Engineer: The target is a glutamyl-tRNA reductase dimerisation domain-containing protein (tetrapyrrole biosynthesis) from the TACK group.

Target sequence: MLIIQCISVQQTLLKEIEESRTWIDREKEETTYKRDLQKRIELINWVLENMKNPDIQPCPLIESKMNEIIDKINQTDSILKADKLHSELRILDWILYQVCINEK

Starting nanobody, numbered sequentially: EVQLVESGGGLVQPGGSLRLSCAASGFSFRFSVIAWFRQAPGKEREGVSGINTRDGSTYYADSVKGRFTISSDNAKNTVYLQMNSLRPEDTAVYYCARAIYRSRGDLIESLYDYWGKGTLVTVSS

Predicted structure:
């Protein structure tokens, strides 16, 4: 068994960005999967930047963003817009798990 | 790792009651729809009941309305299905499943991304 629990949350998030960038750089076609990876990098970077400020509590920050997205989902009639918002929510769900739920 | 662990299945007589539990981990419980599906031998899997863990909204298939009650204990990341007035037709393997938040609690199988292994409920005299 590898000692995965010794990896810090920051290093886990940075590794996800690196793996996502590697895949994006190799993919020539604009696909839904490529778009989702680009959004994943954007949202992870957003969390990492806010975590540099010691006055910001990351878990309420992430949860507040998820609530904003849910409100937008409830307000839109567009299937395409709702699909993009659900993808963002899934990304934030994973980030919330890594930052706030997974034992470090 | 996402885990959904069902428990509480067993053998019960018609008219009896049984309570199923679904213990969840590895995802944000507060931003989920958790639902029960069931599959009887030789039949397609069908939706039974669901709960939106964010606002507490509940959803039921017509065949179980008034007999089954879904609830959640958000502090324990657990969803319960209280099954009353059980009938032989309720005999099935019951599965717990999770979807990320949706505005309506649809019991459409393809919307659920994580599934438990199931617990058997047998209603027989």

All structures here are model-generated, and binding effects are predicted from them, not measured.

The first mutant is F31W, in the binder's CDR1. F31 rests against the target's E63, M66, N67, I70 and L96. Would this make a poorer binder?

Analyst: No, it is predicted to be about as good as before. W31 keeps those contacts and adds a hydrogen bond to E63, while binder R102 gains one to target H86. Neither brings a clear benefit, so the starting sequence remains the working design.

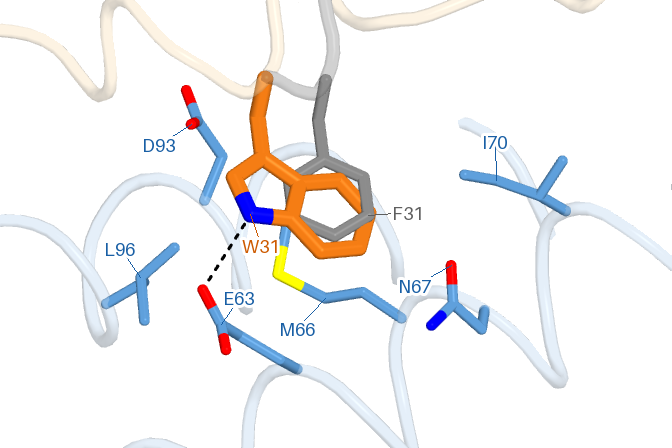
F31W beside target E63, M66, N67, I70, D93 and L96, with the old side chain gray, the new one orange and target residues blue. These views use one predicted model apiece and draw its polar contacts as dashes; the description keeps to bonds found in a majority of the models.

Engineer: In CDR2, R54 hydrogen-bonds to target N67 and leans on I70. Is R54F a help, a hindrance or neither?

Analyst: A predicted help, and it joins the working design. F54 gives up the hydrogen bond but keeps I70, whose hydrophobic side chain probably suits an aromatic ring better than a charged neighbour.

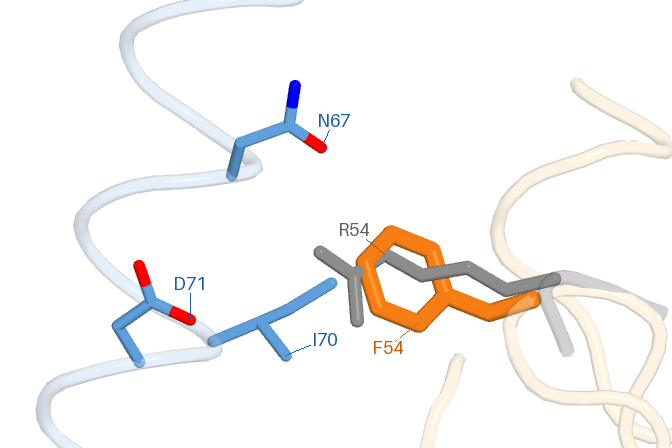
R54F with target N67, I70 and D71.

Engineer: D113, in CDR3, only grazes target R90. Is D113L a gain or a loss?

Analyst: A large predicted loss, with no reliable placement on the target. So faint a contact hardly explains that. The aspartate may support the loop's shape, or offer a useful negative charge near R90.

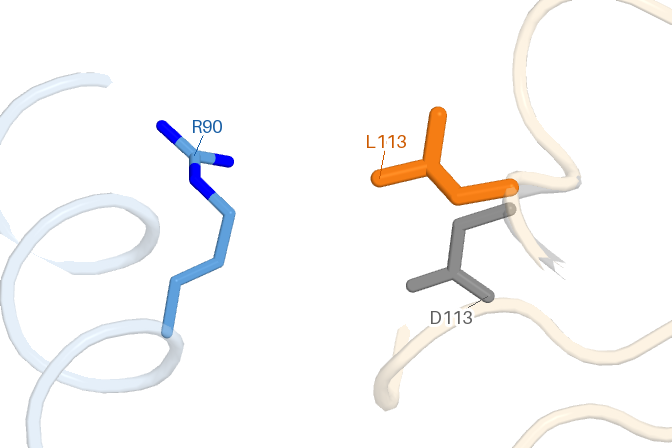
D113L with target R90.

Engineer: Suppose CDR3 carried R98F/S103I. R98 forms a salt bridge with target D93, and S103 brushes I73 and N74. Would binding suffer?

Analyst: Yes, severely, by the prediction, and the binding arrangement becomes uncertain. Phenylalanine cannot replace the salt bridge, a plausible cause, but this mutant doesn't separate the two edits.

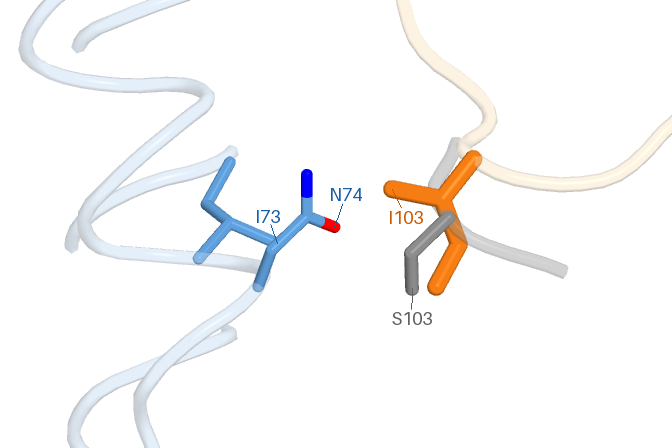
S103I, laid onto the earlier design's pose, with target I73 and N74.

Engineer: What is your verdict on F31W with F54 now present? Here F31 touches target E63, M66, I70 and L96.

Analyst: A major hindrance in the model, which finds no convincing complex. The same edit was tolerated alongside R54. Binder positions 31 and 54 both meet target I70, so tryptophan and phenylalanine may crowd each other there. We keep F31.

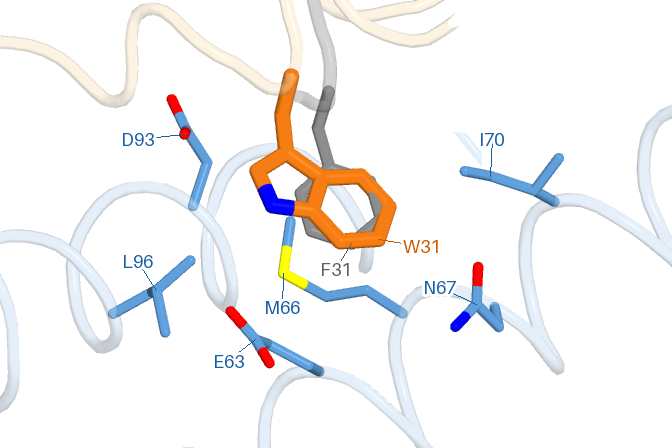
F31W with target E63, M66, N67, I70, D93 and L96.

Engineer: Next is G26I/Y101S. The binder's G26, in CDR1, skims target Y97 and I101. Its Y101, in CDR3, lies against target I70 and L89 and hydrogen-bonds to N74. Gain or loss?

Analyst: A heavy computed loss, without a dependable pose. Serine is probably too small to cover the tyrosine's hydrophobic patch, though replacing a flexible glycine with isoleucine could also strain CDR1.

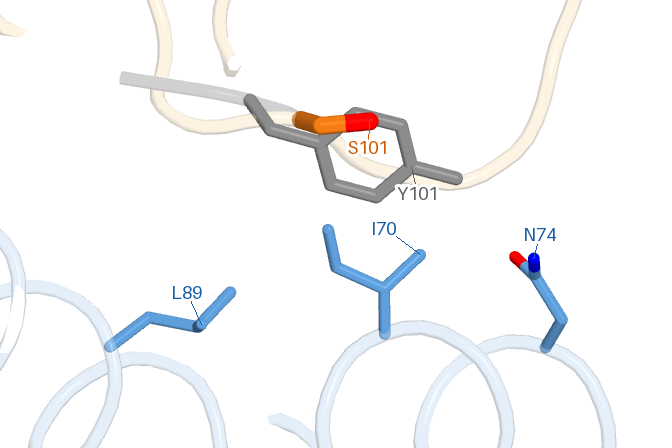
Y101S with target I70, N74 and L89.

Engineer: Take Y101H/D113S, changing that same tyrosine and the aspartate near target R90. Would this bind more poorly?

Analyst: Yes, far more poorly, the prediction says, and again the pose is unresolved. Histidine keeps a ring but is shorter and more polar. Still, replacing D113 alone with leucine was already damaging, so either edit could be responsible.

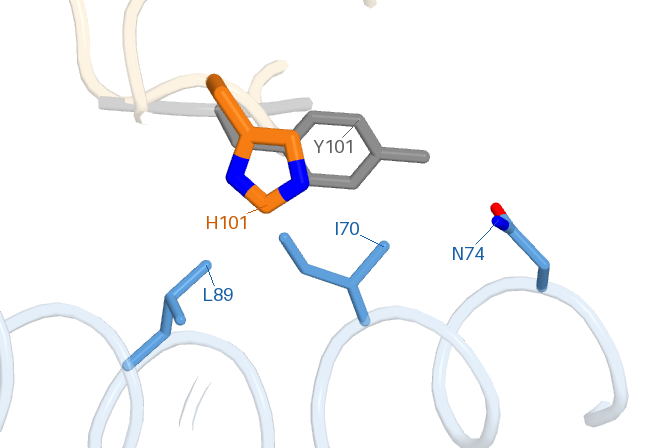
Y101H, laid onto the earlier design's pose, with target I70, N74 and L89.

Engineer: Does R98I on its own, at the salt bridge to target D93, help or hinder?

Analyst: It is expected to hinder greatly, and no trustworthy complex emerges. This time the change at 98 is isolated. Both mutants with a hydrophobic residue there fare badly, suggesting that D93 needs its positive partner.

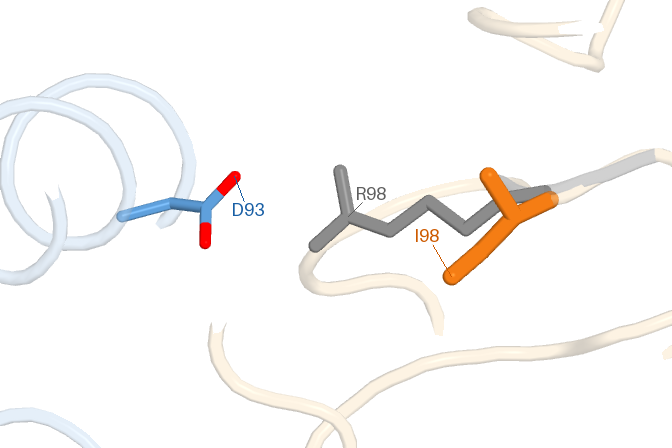
R98I, laid onto the earlier design's pose, with target D93.

Engineer: How about S103K, where the serine makes only light contact with target I73 and N74? Gain or loss?

Analyst: A predicted gain, so the working design now carries R54F/S103K. K103 lies along N74 and hydrogen-bonds to its backbone. Lysine's length and terminal amine probably reach what serine cannot. The gain comes even though binder R102 now sits near the like-charged target R90.

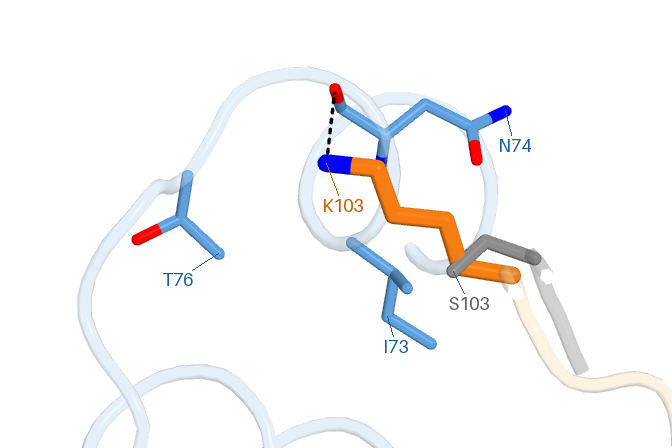
S103K with target I73, N74 and T76.

Engineer: I100, in CDR3, nestles against target L89 and D93. Would I100H weaken binding?

Analyst: Yes, in the model it does. H100 touches R90 and D93 and hydrogen-bonds to D93, but leaves L89. The new polar contact apparently doesn't repay the lost hydrophobic one.

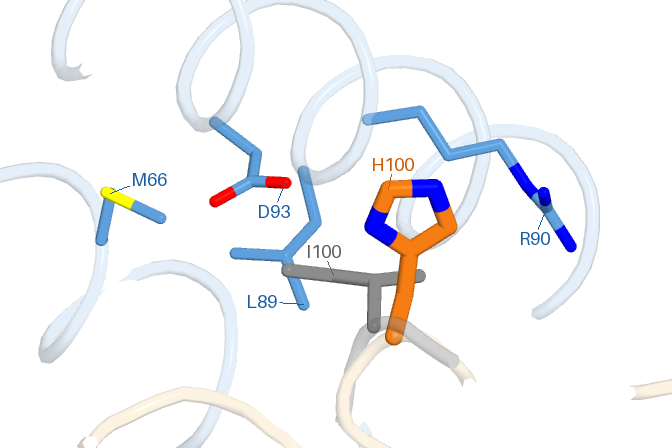
I100H with target M66, L89, R90 and D93.

Engineer: In CDR1, S28 now just brushes target D93, L96 and I101. Your verdict on S28P?

Analyst: A predicted hindrance, so the serine stays. P28 fits more closely against all three residues, which leaves the decline unexplained by contacts. Proline's rigid backbone might carry a cost in this version of the loop.

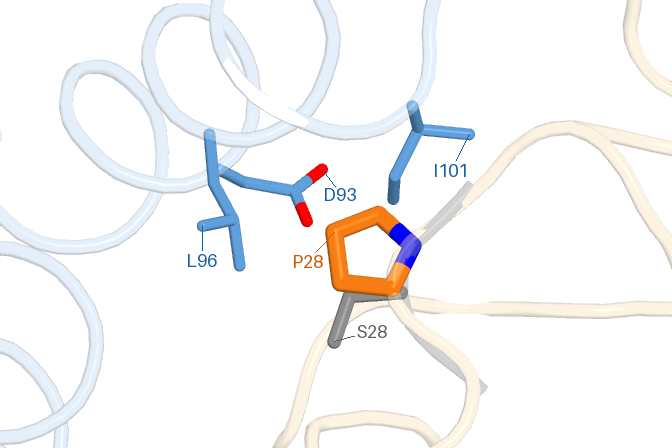
S28P with target D93, L96 and I101.

Engineer: And S28D, at the same serine beside those three residues: gain or loss?

Analyst: A steep predicted loss, with no settled binding position. Aspartate would bring a negative charge near the target's D93 and its hydrophobic L96 and I101, probably an unwelcome setting on both counts.

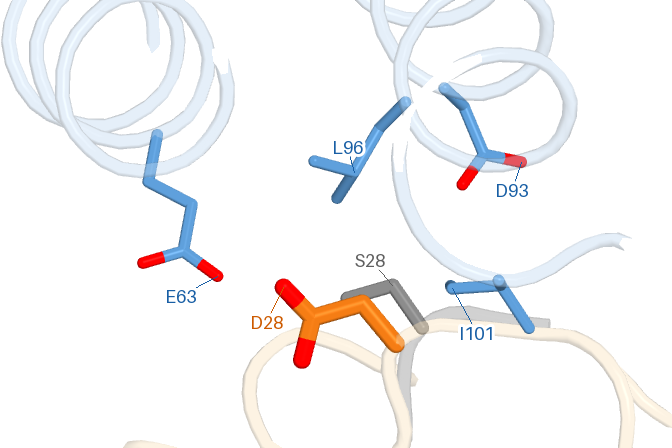
S28D, laid onto the earlier design's pose, with target E63, D93, L96 and I101.

Engineer: Suppose we restore the arginine with F54R, where the ring now rests on target I70. Is that a poorer binder?

Analyst: Yes, it is modelled as poorer. R54 still touches I70 and even forms a salt bridge with D71. Phenylalanine is thus preferred with either serine or lysine at 103, perhaps because covering I70 with a ring is worth more than a charge pair competing with water.

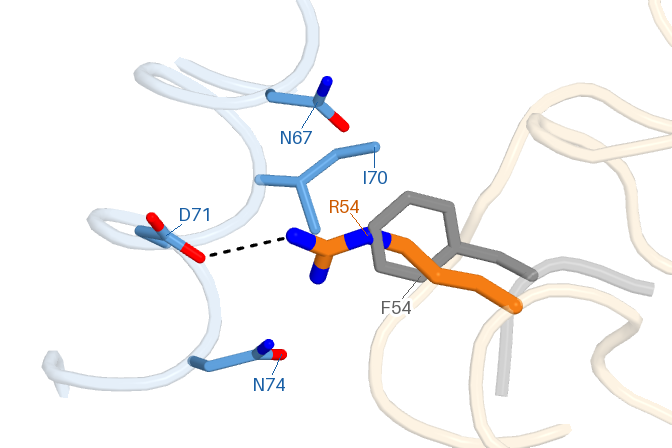
F54R with target N67, I70, D71 and N74.

Engineer: Now G26A/I100H. G26 lightly meets target Y97 and I101, while I100 contacts L89 and D93. Help or hindrance?

Analyst: A computed hindrance. A26 only grazes I101, and H100 sits against R90, losing L89 and D93. Binder R102 is no longer close to R90, but that doesn't save the mutant. I100H alone also fell behind, so alanine offers no rescue, and its own effect is unclear.

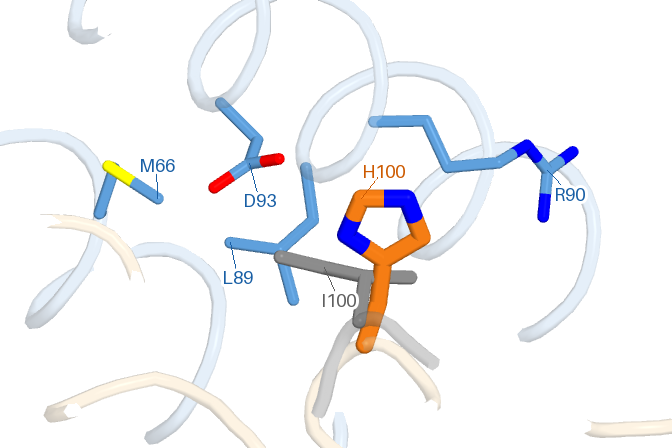
I100H with target M66, L89, R90 and D93.

Engineer: The binder's F27, in CDR1, has a glancing contact with target I101. Does F27W gain or lose?

Analyst: It is predicted to lose. W27 makes the same faint contact, so the interface offers no explanation. The larger ring may fit less well within the nanobody itself.

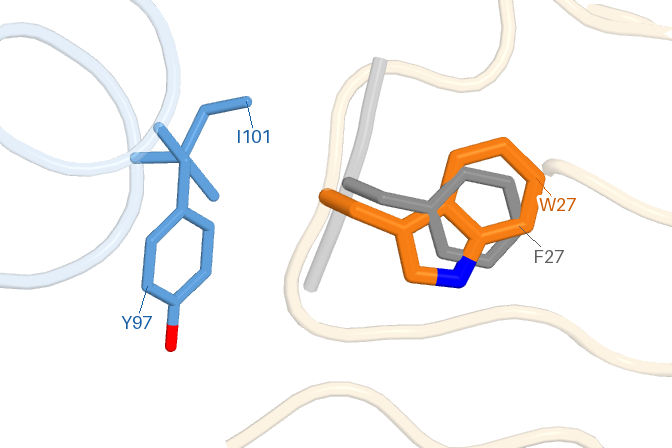
F27W with target Y97 and I101.

Engineer: R102, in CDR3, lies against target H86, with its positive charge close to R90. Would R102T make binding poorer?

Analyst: Yes, much poorer in the prediction, despite removing that charge. T102 scarcely reaches H86, and other contacts shift. Binder Y101 gains a backbone hydrogen bond to H86, while K103 meets I73 and trades its hydrogen bond to the N74 backbone for one to the T76 backbone. Binder R30 loses its salt bridge with target E63. The long arginine may help hold the whole binder in position.

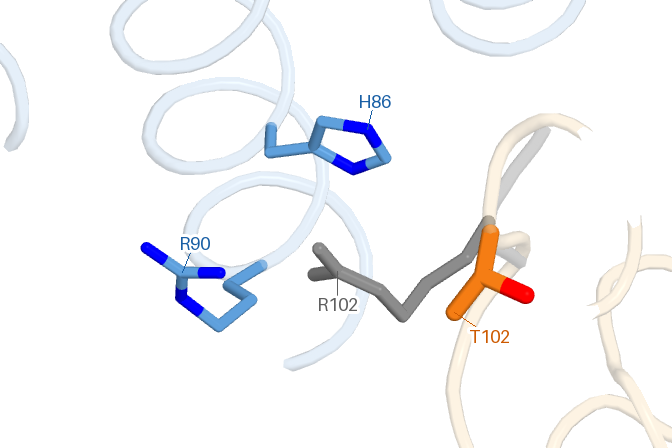
R102T with target H86 and R90.

Engineer: K103 runs alongside target N74 and bonds to its backbone. What is your verdict on K103V?

Analyst: A severe predicted hindrance, leaving no credible docking arrangement. Valine's short, branched side chain cannot donate that hydrogen bond. It fares much worse than the lysine, and the earlier isoleucine mutant also did badly, though with a second edit. This site seems to prefer a polar group.

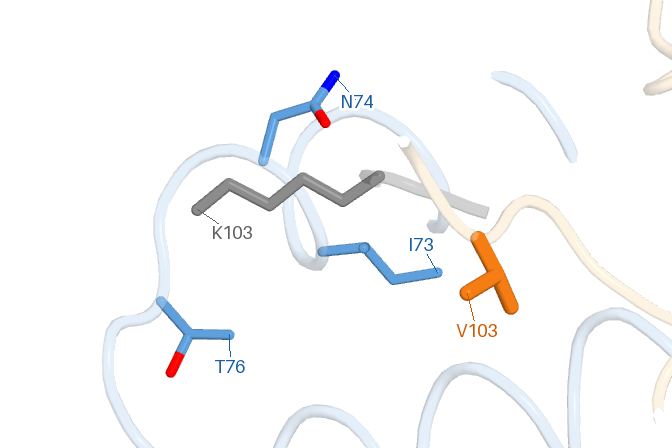
K103V, laid onto the earlier design's pose, with target I73, N74 and T76.

Engineer: Consider S28P/F31Y in CDR1. S28 skims target D93, L96 and I101, and F31 contacts E63, M66, I70 and L96. Gain or loss?

Analyst: A predicted gain, and both edits enter the working design. P28 settles against D93, L96, Y97 and I101. Y31 keeps M66, I70 and L96, leaves E63 and hydrogen-bonds to N67, which binder F54 now touches too. Binder E1 loses a backbone hydrogen bond to target Y97, and R102 is no longer close to R90.

S28P alone was a setback, so F31Y makes the difference when proline is present, plausibly through its hydroxyl. Without a mutant carrying F31Y alone, we can't tell whether the proline contributes.

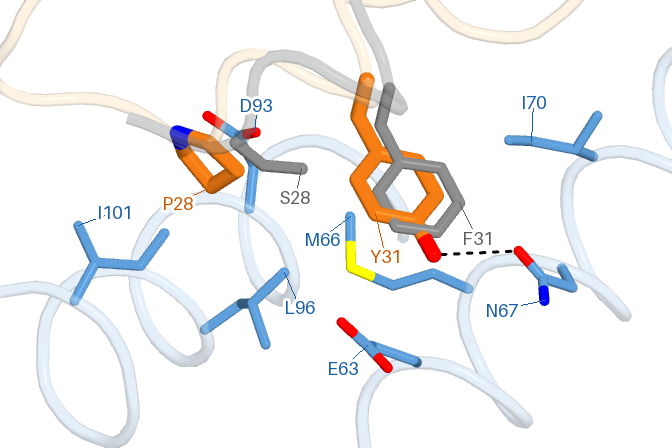
S28P/F31Y with target E63, M66, N67, I70, D93, L96 and I101.

Engineer: Which design comes out best overall?

Analyst: The one carrying S28P/F31Y/R54F/S103K. It is predicted to bind far better than the start, though its modelled interface is only moderately certain.

Final sequence: EVQLVESGGGLVQPGGSLRLSCAASGFPFRYSVIAWFRQAPGKEREGVSGINTFDGSTYYADSVKGRFTISSDNAKNTVYLQMNSLRPEDTAVYYCARAIYRKRGDLIESLYDYWGKGTLVTVSS

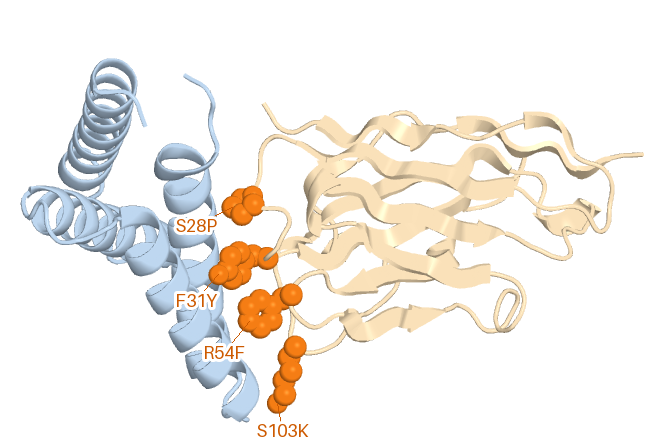
The final complex, with the target pale blue, the binder pale orange and side chains that differ from the start as orange spheres.

Engineer: What does this target want from a binder?

Analyst: The predictions favor hydrophobic cover for its helical surface, with well-placed polar groups alongside. Target I70 gathers three binder rings, Y31, F54 and Y101, with the two tyrosines also hydrogen-bonding to N67 and N74 respectively. Target L89 is covered by binder I100 and Y101, although Y101 was only ever changed together with another residue. Target D93 appears to need the positive charge of R98, and the backbone of N74 suits a long hydrogen-bond donor such as K103. Proline at 28 fits against target L96, Y97 and I101, but is favored only in company with Y31.

The predictions also favor keeping binder F27, R102 and D113, even though their direct contacts look modest or awkward. They argue against hydrophobic replacements at 98, 103 and 113, aspartate at 28, histidine at 100, arginine at 54, and tryptophan at 31 alongside F54. An extra hydrogen bond or salt bridge is not favored here when it costs good hydrophobic packing.